The target is a single-stranded DNA-binding protein from Cyanophyceae, possibly one domain of it: MTWATVTVCGYVAAKPTIRHFERGTVLCSFPVYVNRRKTEGDEVPPLKFQVEIWGNQAETAMNLLDKGARTTVTGRLDEDHYTDKEGQPATALKIRFAEVLDYGVKPAEEPAPASA

The starting design is a 94-residue minibinder: GNDSHYADFDDAKDALTLIARLQDVVDSGGRGAPSNLPYDENGNVEFDFRGLDLSNPRHRRRLRRFVRRRLRRLPRRLREPRDMFEDILRQLSQ

Predicted structure:
Amino acid sequence: MTWATVTVCGYVAAKPTIRHFERGTVLCSFPVYVNRRKTEGDEVPPLKFQVEIWGNQAETAMNLLDKGARTTVTGRLDEDHYTDKEGQPATALKIRFAEVLDYGVKPAEEPAPASA
Amino acid sequence: GNDSHYADFDDAKDALTLIARLQDVVDSGGRGAPSNLPYDENGNVEFDFRGLDLSNPRHRRRLRRFVRRRLRRLPRRLREPRDMFEDILRQLSQ
């Protein structure tokens, strides 16, 4: 069995969502953008990770994180493959079984590099 | 469970990852299922989620058969993932 872990510090790109399974297990999910240093002459889009947190920490993350929050998360790196609306292959990077190492400290001056 | 038992939980993590995917498939009726396919130990595709349409009873039967196969391989001590697979099976029978 092989696996990879990743630790990222980035910005929550959308309000977290939470799913309650019938037996009480919970899963919180949210996207995190990680800005990359621009290389001279190049546009460098942010890395996007979909974070998944199970269990008691999922409720905590749902309550404490919101869009724009800076957070540090660690977990198992994975990816999903899907077909986009244009019929082309695409991937979504995932951080599964994640733990939040740092909640909710928002640097006021750190704008997301997102859509212009 | 403590940190010394994390190797014992790899099966639980794999099961939960699959359960979350299955729940998304059920909730969407099969639309938008990820295209990365589960493989068995021989390298053969165990189930193909692509093109799944759960309004089709044949597709639901195929998916239930796959879920039952994975449930049979799950260690008995992993009660919560087992119960969650059973809940998926109930939803697929509706």

The site lies mostly on the target's strands and mixes aromatic side chains (Phe21, Trp54 and, on a loop, Phe97) with charged ones such as Arg19, Arg76 and Asp80. The binder's helix 1 lies across these, the loop after it runs beside target Glu79 to His81, and helix 3 meets target Phe21 to Thr25. All structures and binding effects here come from computation, not measurement. Each round is compared with the reference, the best design so far.

In round 1, adding Q91L to the binder should make binding no different. Neither glutamine nor leucine at this helix 3 position keeps a steady contact with the target. Elsewhere, binder Ile19 gains packing on target Phe21, and binder Asp87 shifts its packing from target Glu22 to Arg23. The reference stands.

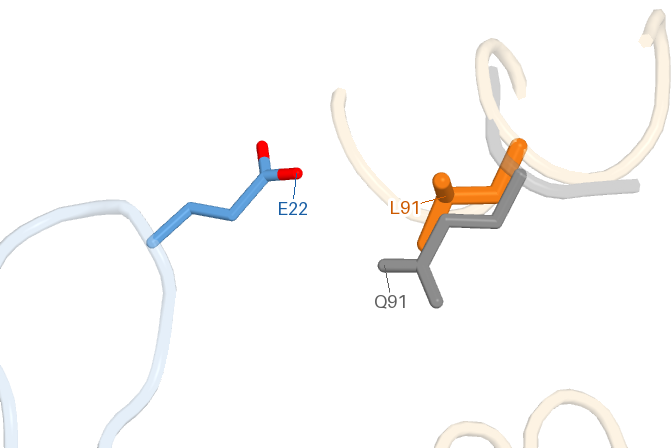
Q91L near target Glu22, with the old side chain gray, the new one orange and target residues blue, as in every close-up. Only one of the repeated predictions is pictured each time, with dashes for its possible hydrogen bonds; a bond that most other predictions lack is treated as absent in the text.

Should round 2's R21L and E80D be adopted, the target is predicted to be held more weakly. On helix 1, leucine gives up Arg21's salt bridge with target Asp80. On helix 3, aspartate, one carbon shorter than glutamate, loses the hydrogen bond to target Thr25. Either loss could be responsible, and neither replacement is kept.

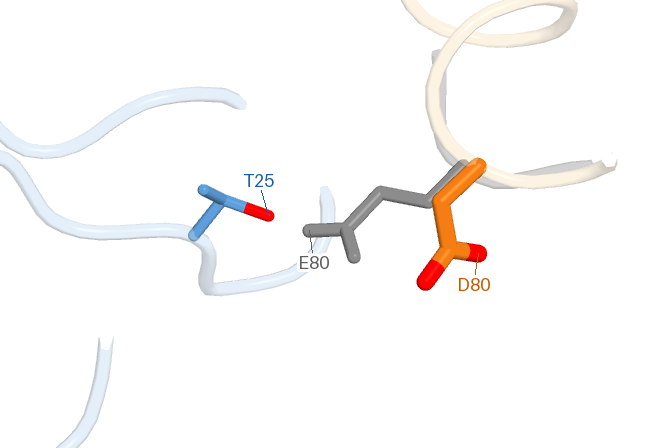
E80D with target Thr25.

Introduced together in round 3, A20I, N56D and D87E are a predicted setback for binding. Binder Ile20 adds target Leu27 to alanine's packing on Trp54, while loop position 56 stays out of contact. Binder Glu87 loses the salt bridge to target Arg23, although binder Asp83 gains one. These contacts do not clearly explain the decline, and the set is dropped.

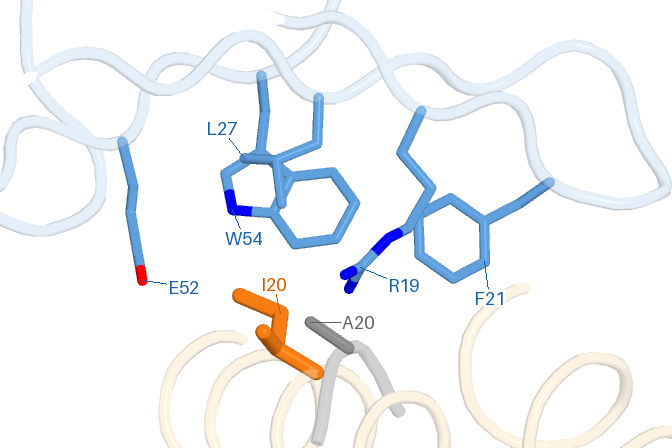
A20I among target Arg19, Phe21, Leu27, Glu52 and Trp54.

Adding D10Q, N36A and D83N in round 4 should make binding weaker. Binder Gln10 trades a salt bridge with target Arg76 for a hydrogen bond and packs on Met1, while binder Asn83 still packs on target Arg23. In the loop, alanine cannot make Asn36's hydrogen bonds to the backbone of target Glu79 and His81, and binder Ser35 loses one to His81 too. The lost polar contacts plausibly contribute, and the reference is unchanged.

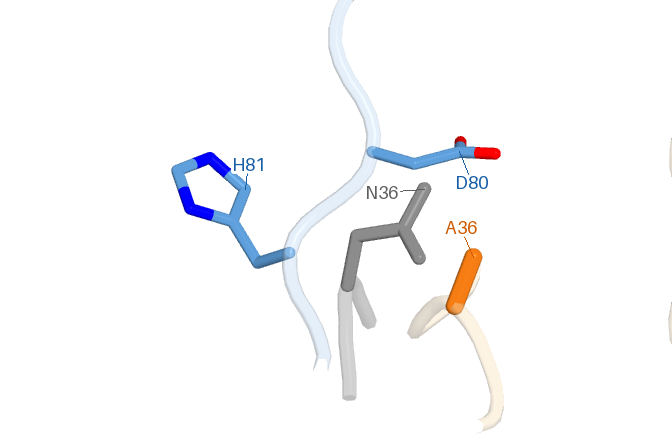
N36A beside target Asp80 and His81, with the old binder laid onto the new pose.

With round 5's L16M, E80F and D87G, the target is expected to be held far more weakly. The binder can no longer be placed reliably, so there are no new contacts to read. In the reference, Leu16 packs on target Trp54 and Phe97, Glu80 bonds to target Thr25, and Asp87 pairs with target Arg23. Glycine also tends to destabilize helices, but no single cause can be picked out. All three are discarded.

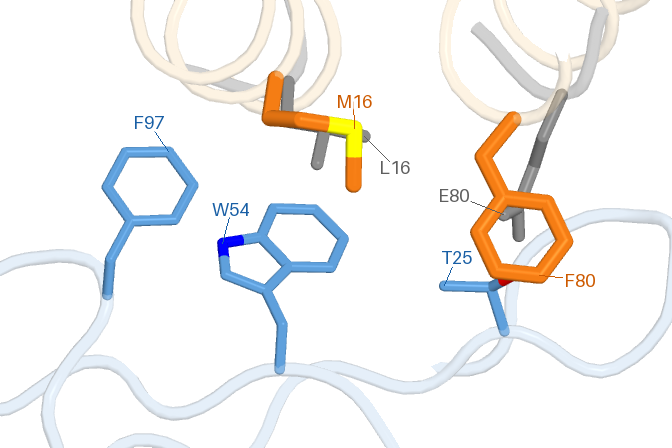
L16M and E80F with target Thr25, Trp54 and Phe97.

Introduced in round 6, K13L and D83F are a predicted improvement for binding. Leucine keeps Lys13's packing on target Phe97 without placing a positive charge beside target Arg76. Binder Phe83 packs on target Arg23 as aspartate did, and an aromatic face can suit arginine's flat end. Binder Ile19 and Met84 also gain packing on target Phe21 and Trp54, respectively. The pair shares the credit, and this design becomes the reference.

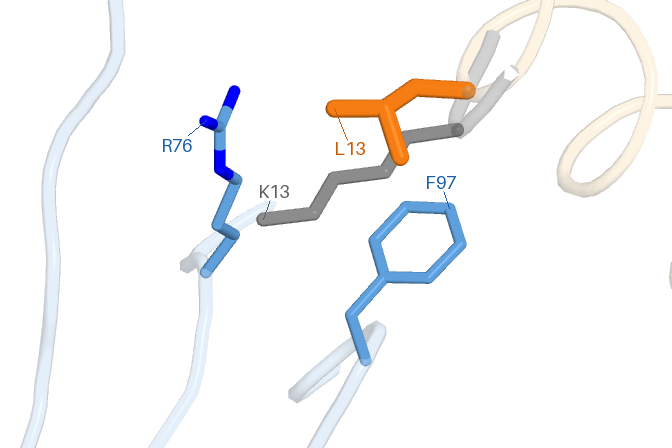
K13L with target Arg76 and Phe97.

Adding F9L, L13F and R21W in round 7 should make binding much weaker. Binder position 9 loses a faint touch on target Arg76, while Phe13 packs on both Arg76 and Phe97. Binder Trp21 only grazes target Asp80, where arginine forms a salt bridge. That loss echoes round 2 and is a likely contributor, so extra packing alone promises little. The reference stays.

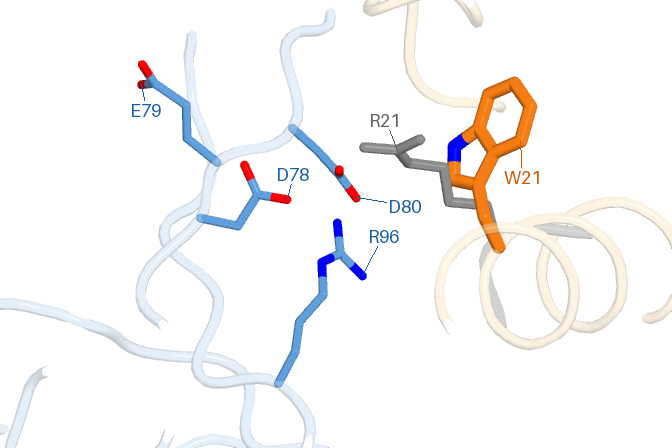
R21W facing target Asp78, Glu79, Asp80 and Arg96.

Should round 8's R50E be adopted, the target is predicted to be held about equally tightly. Arg50, in a binder loop, only brushes target Thr83, and glutamate makes no lasting contact. Charge seems to matter little at this fringe, and the replacement is not retained.

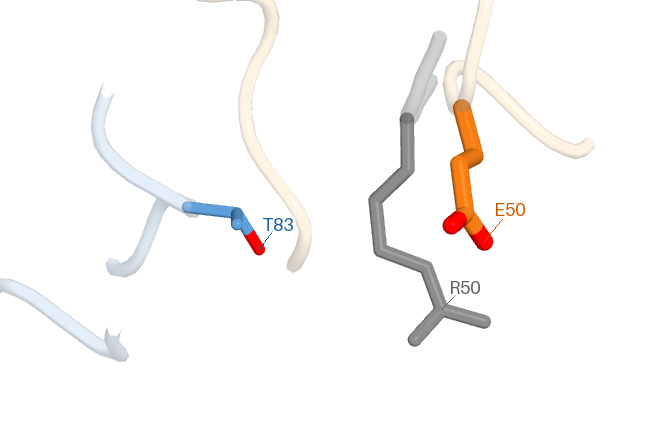
R50E near target Thr83.

Introduced in round 9, E80I and F83I are a computed setback for binding. Binder Ile80 cannot make glutamate's hydrogen bond and hardly reaches target Thr25. Binder Ile83 still packs on target Arg23, but binder Asp87 loses its bond to the backbone of target Glu22. Either the missing bonds or the missing ring could matter, and both replacements are left behind.

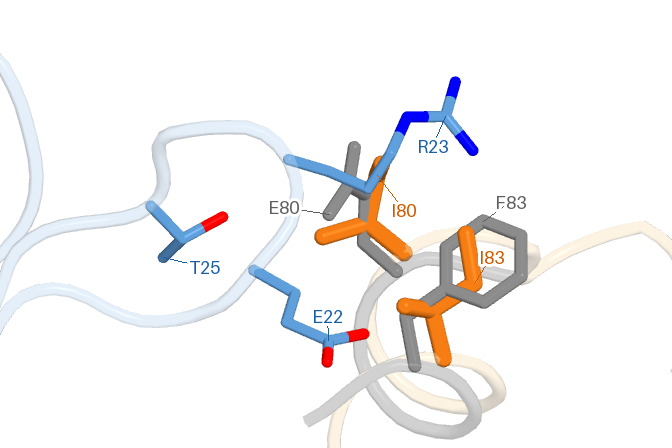
F83I and E80I with target Glu22, Arg23 and Thr25.

Adding Q91L in round 10, now alongside Leu13 and Phe83, should make binding tighter. Binder Gln91 just grazes target Arg19 and leucine has no steady contact, so direct contacts do not explain the gain. Binder Ile19 picks up target Trp54 while binder Gln23 leaves target Phe21, perhaps reflecting a small resettling. Compared with round 1, this suggests that a replacement's value depends on its background. This is the new reference.

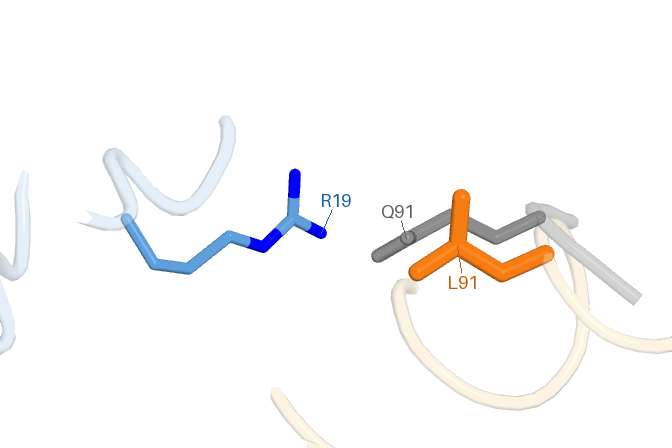
Q91L near target Arg19.

With round 11's Q23V and R90K, the target is expected to be held about as tightly as before. On helix 1, Gln23's packing on target Arg19 gives way to light touches on Arg19, Phe21 and Leu27. On helix 3, lysine preserves Arg90's salt bridge with target Glu22. The reference holds.

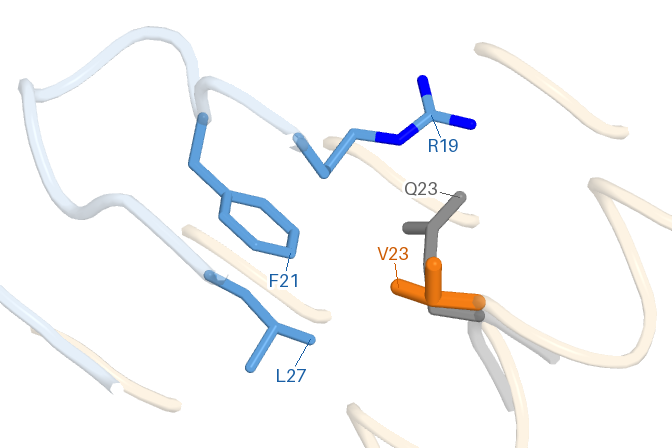
Q23V with target Arg19, Phe21 and Leu27.

Introduced in round 12, V45P and R90K are a neutral change for predicted binding. Binder loop position 45 has no steady contact with either side chain, and Lys90 again pairs with target Glu22, suggesting that either positive residue serves. Neither replacement is carried forward.

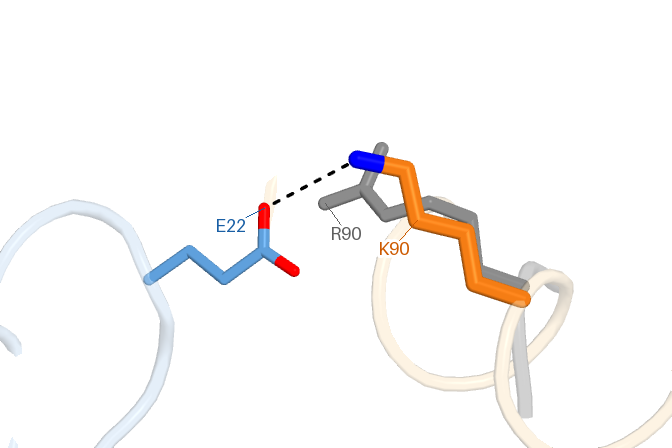
R90K with target Glu22.

Adding R21K, Q23Y and D24N in round 13 should make binding far weaker. In the current reference, binder Arg21 bridges to both target Asp78 and Asp80, whereas lysine reaches only Asp80. Binder Asn24 loses aspartate's salt bridge with target Lys94. Binder Tyr23 adds packing on target Phe21, but binder Ile19 loses Phe21 and Trp54. Lost ion pairs and crowding by the tyrosine may both contribute, and the set is rejected.

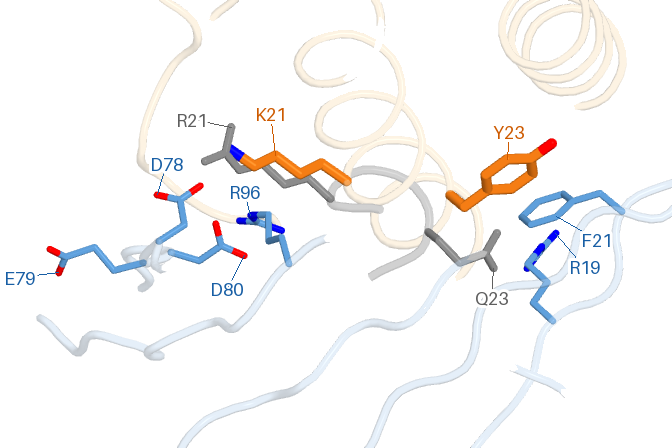
R21K and Q23Y with target Arg19, Phe21, Asp78, Asp80 and Arg96.

Should round 14's G32M, F83Y and D87Y be adopted, the target is predicted to be held much more weakly. Met32 in the binder's loop packs on target Tyr82, and both new tyrosines retain their predecessors' packing on target Phe21 to Arg23. However, binder position 87 loses its bond to the backbone of target Glu22, binder Ile19 leaves target Trp54, and binder Pro34 leaves target Asp80. The added bulk may disturb the fit, and the reference remains.

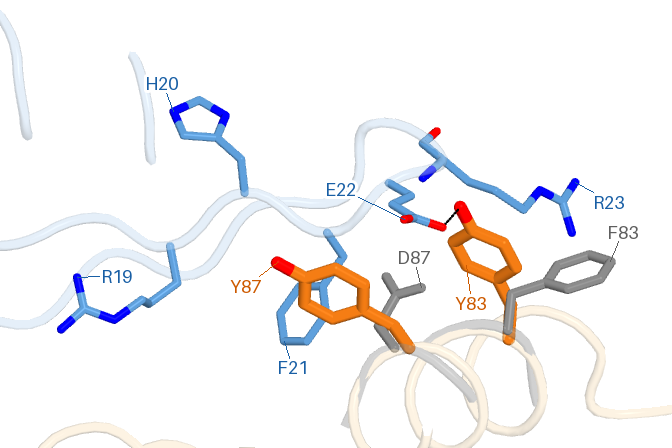
D87Y and F83Y along target Arg19 to Arg23.

Introduced alone in round 15, Q23V is computed to be neutral for binding. Valine packs on target Arg19 as glutamine does, while binder Asn36 loses contacts with target Glu79 and Asp80. The replacement is not taken up.

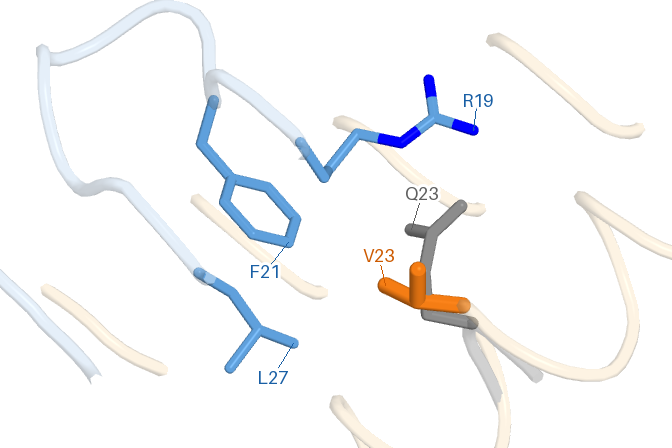
Q23V beside target Arg19, Phe21 and Leu27.

Adding Q23V, A33G and P34L in round 16 should make binding tighter. Binder Val23 now packs on target Arg19, Phe21 and Leu27. Where Ala33 only skims target His81 and Tyr82, glycine forms a backbone-to-backbone hydrogen bond with target Thr83. Binder Leu34 keeps proline's packing on target Asp80, though binder Asn36 loses some contacts. Since Q23V alone is neutral, the loop replacements probably matter, perhaps by freeing the backbone to meet the strand. All three are kept.

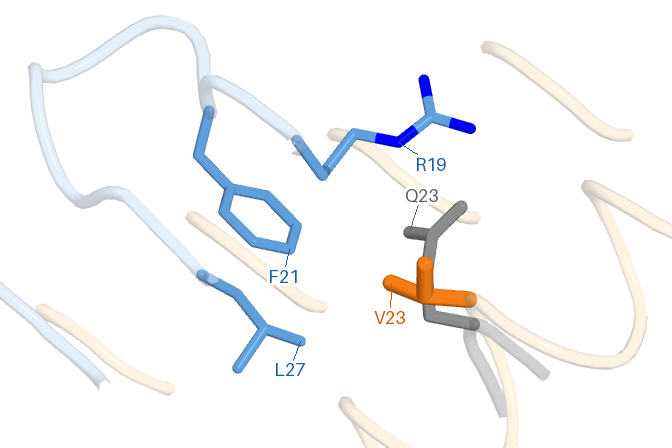
Q23V with target Arg19, Phe21 and Leu27.

This design is the best overall. It carries K13L, Q23V, A33G, P34L, D83F and Q91L, and has a confidently modelled interface with far better predicted binding than the start: GNDSHYADFDDALDALTLIARLVDVVDSGGRGGLSNLPYDENGNVEFDFRGLDLSNPRHRRRLRRFVRRRLRRLPRRLREPRFMFEDILRLLSQ

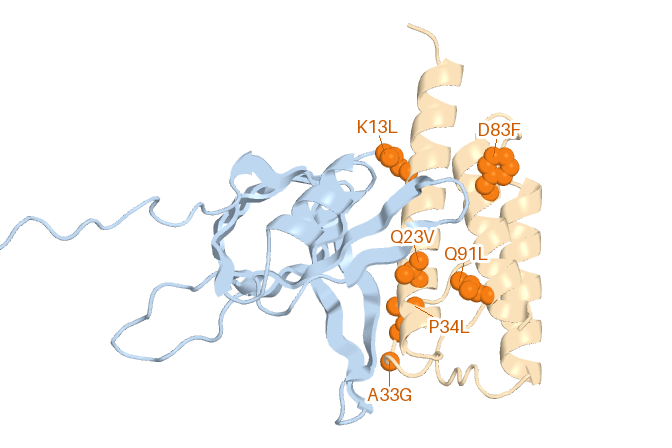
The final complex, with the target pale blue, the binder pale orange and side chains that differ from the start as orange spheres.

For this target, the predictions favor a nonpolar core, with binder Leu13, Leu16, Ile19, Val23 and Met84 covering target Phe21, Leu27, Trp54 and Phe97, and binder Phe83 against target Arg23. Around it, they favor keeping polar partners: binder Arg21 for target Asp80, Asp24 for target Lys94, Asp27 for target Arg19, Glu80 for target Thr25, Asp87 for the target's Glu22 backbone, and arginine or lysine at 90 for that glutamate's side chain. The binder's loop does best with Gly33, Ser35 and Asn36 bonding to the backbone of target His81 to Thr83, and Leu91 helps in the right background without a steady contact.

The predictions disfavor designs that replace binder Arg21, Glu80 or Asp87, or put large aromatics at 13, 21, 23 or 87, and they hint at avoiding positive charge beside target Arg76. Those replacements all come in groups, so the warning against any one of them remains an inference.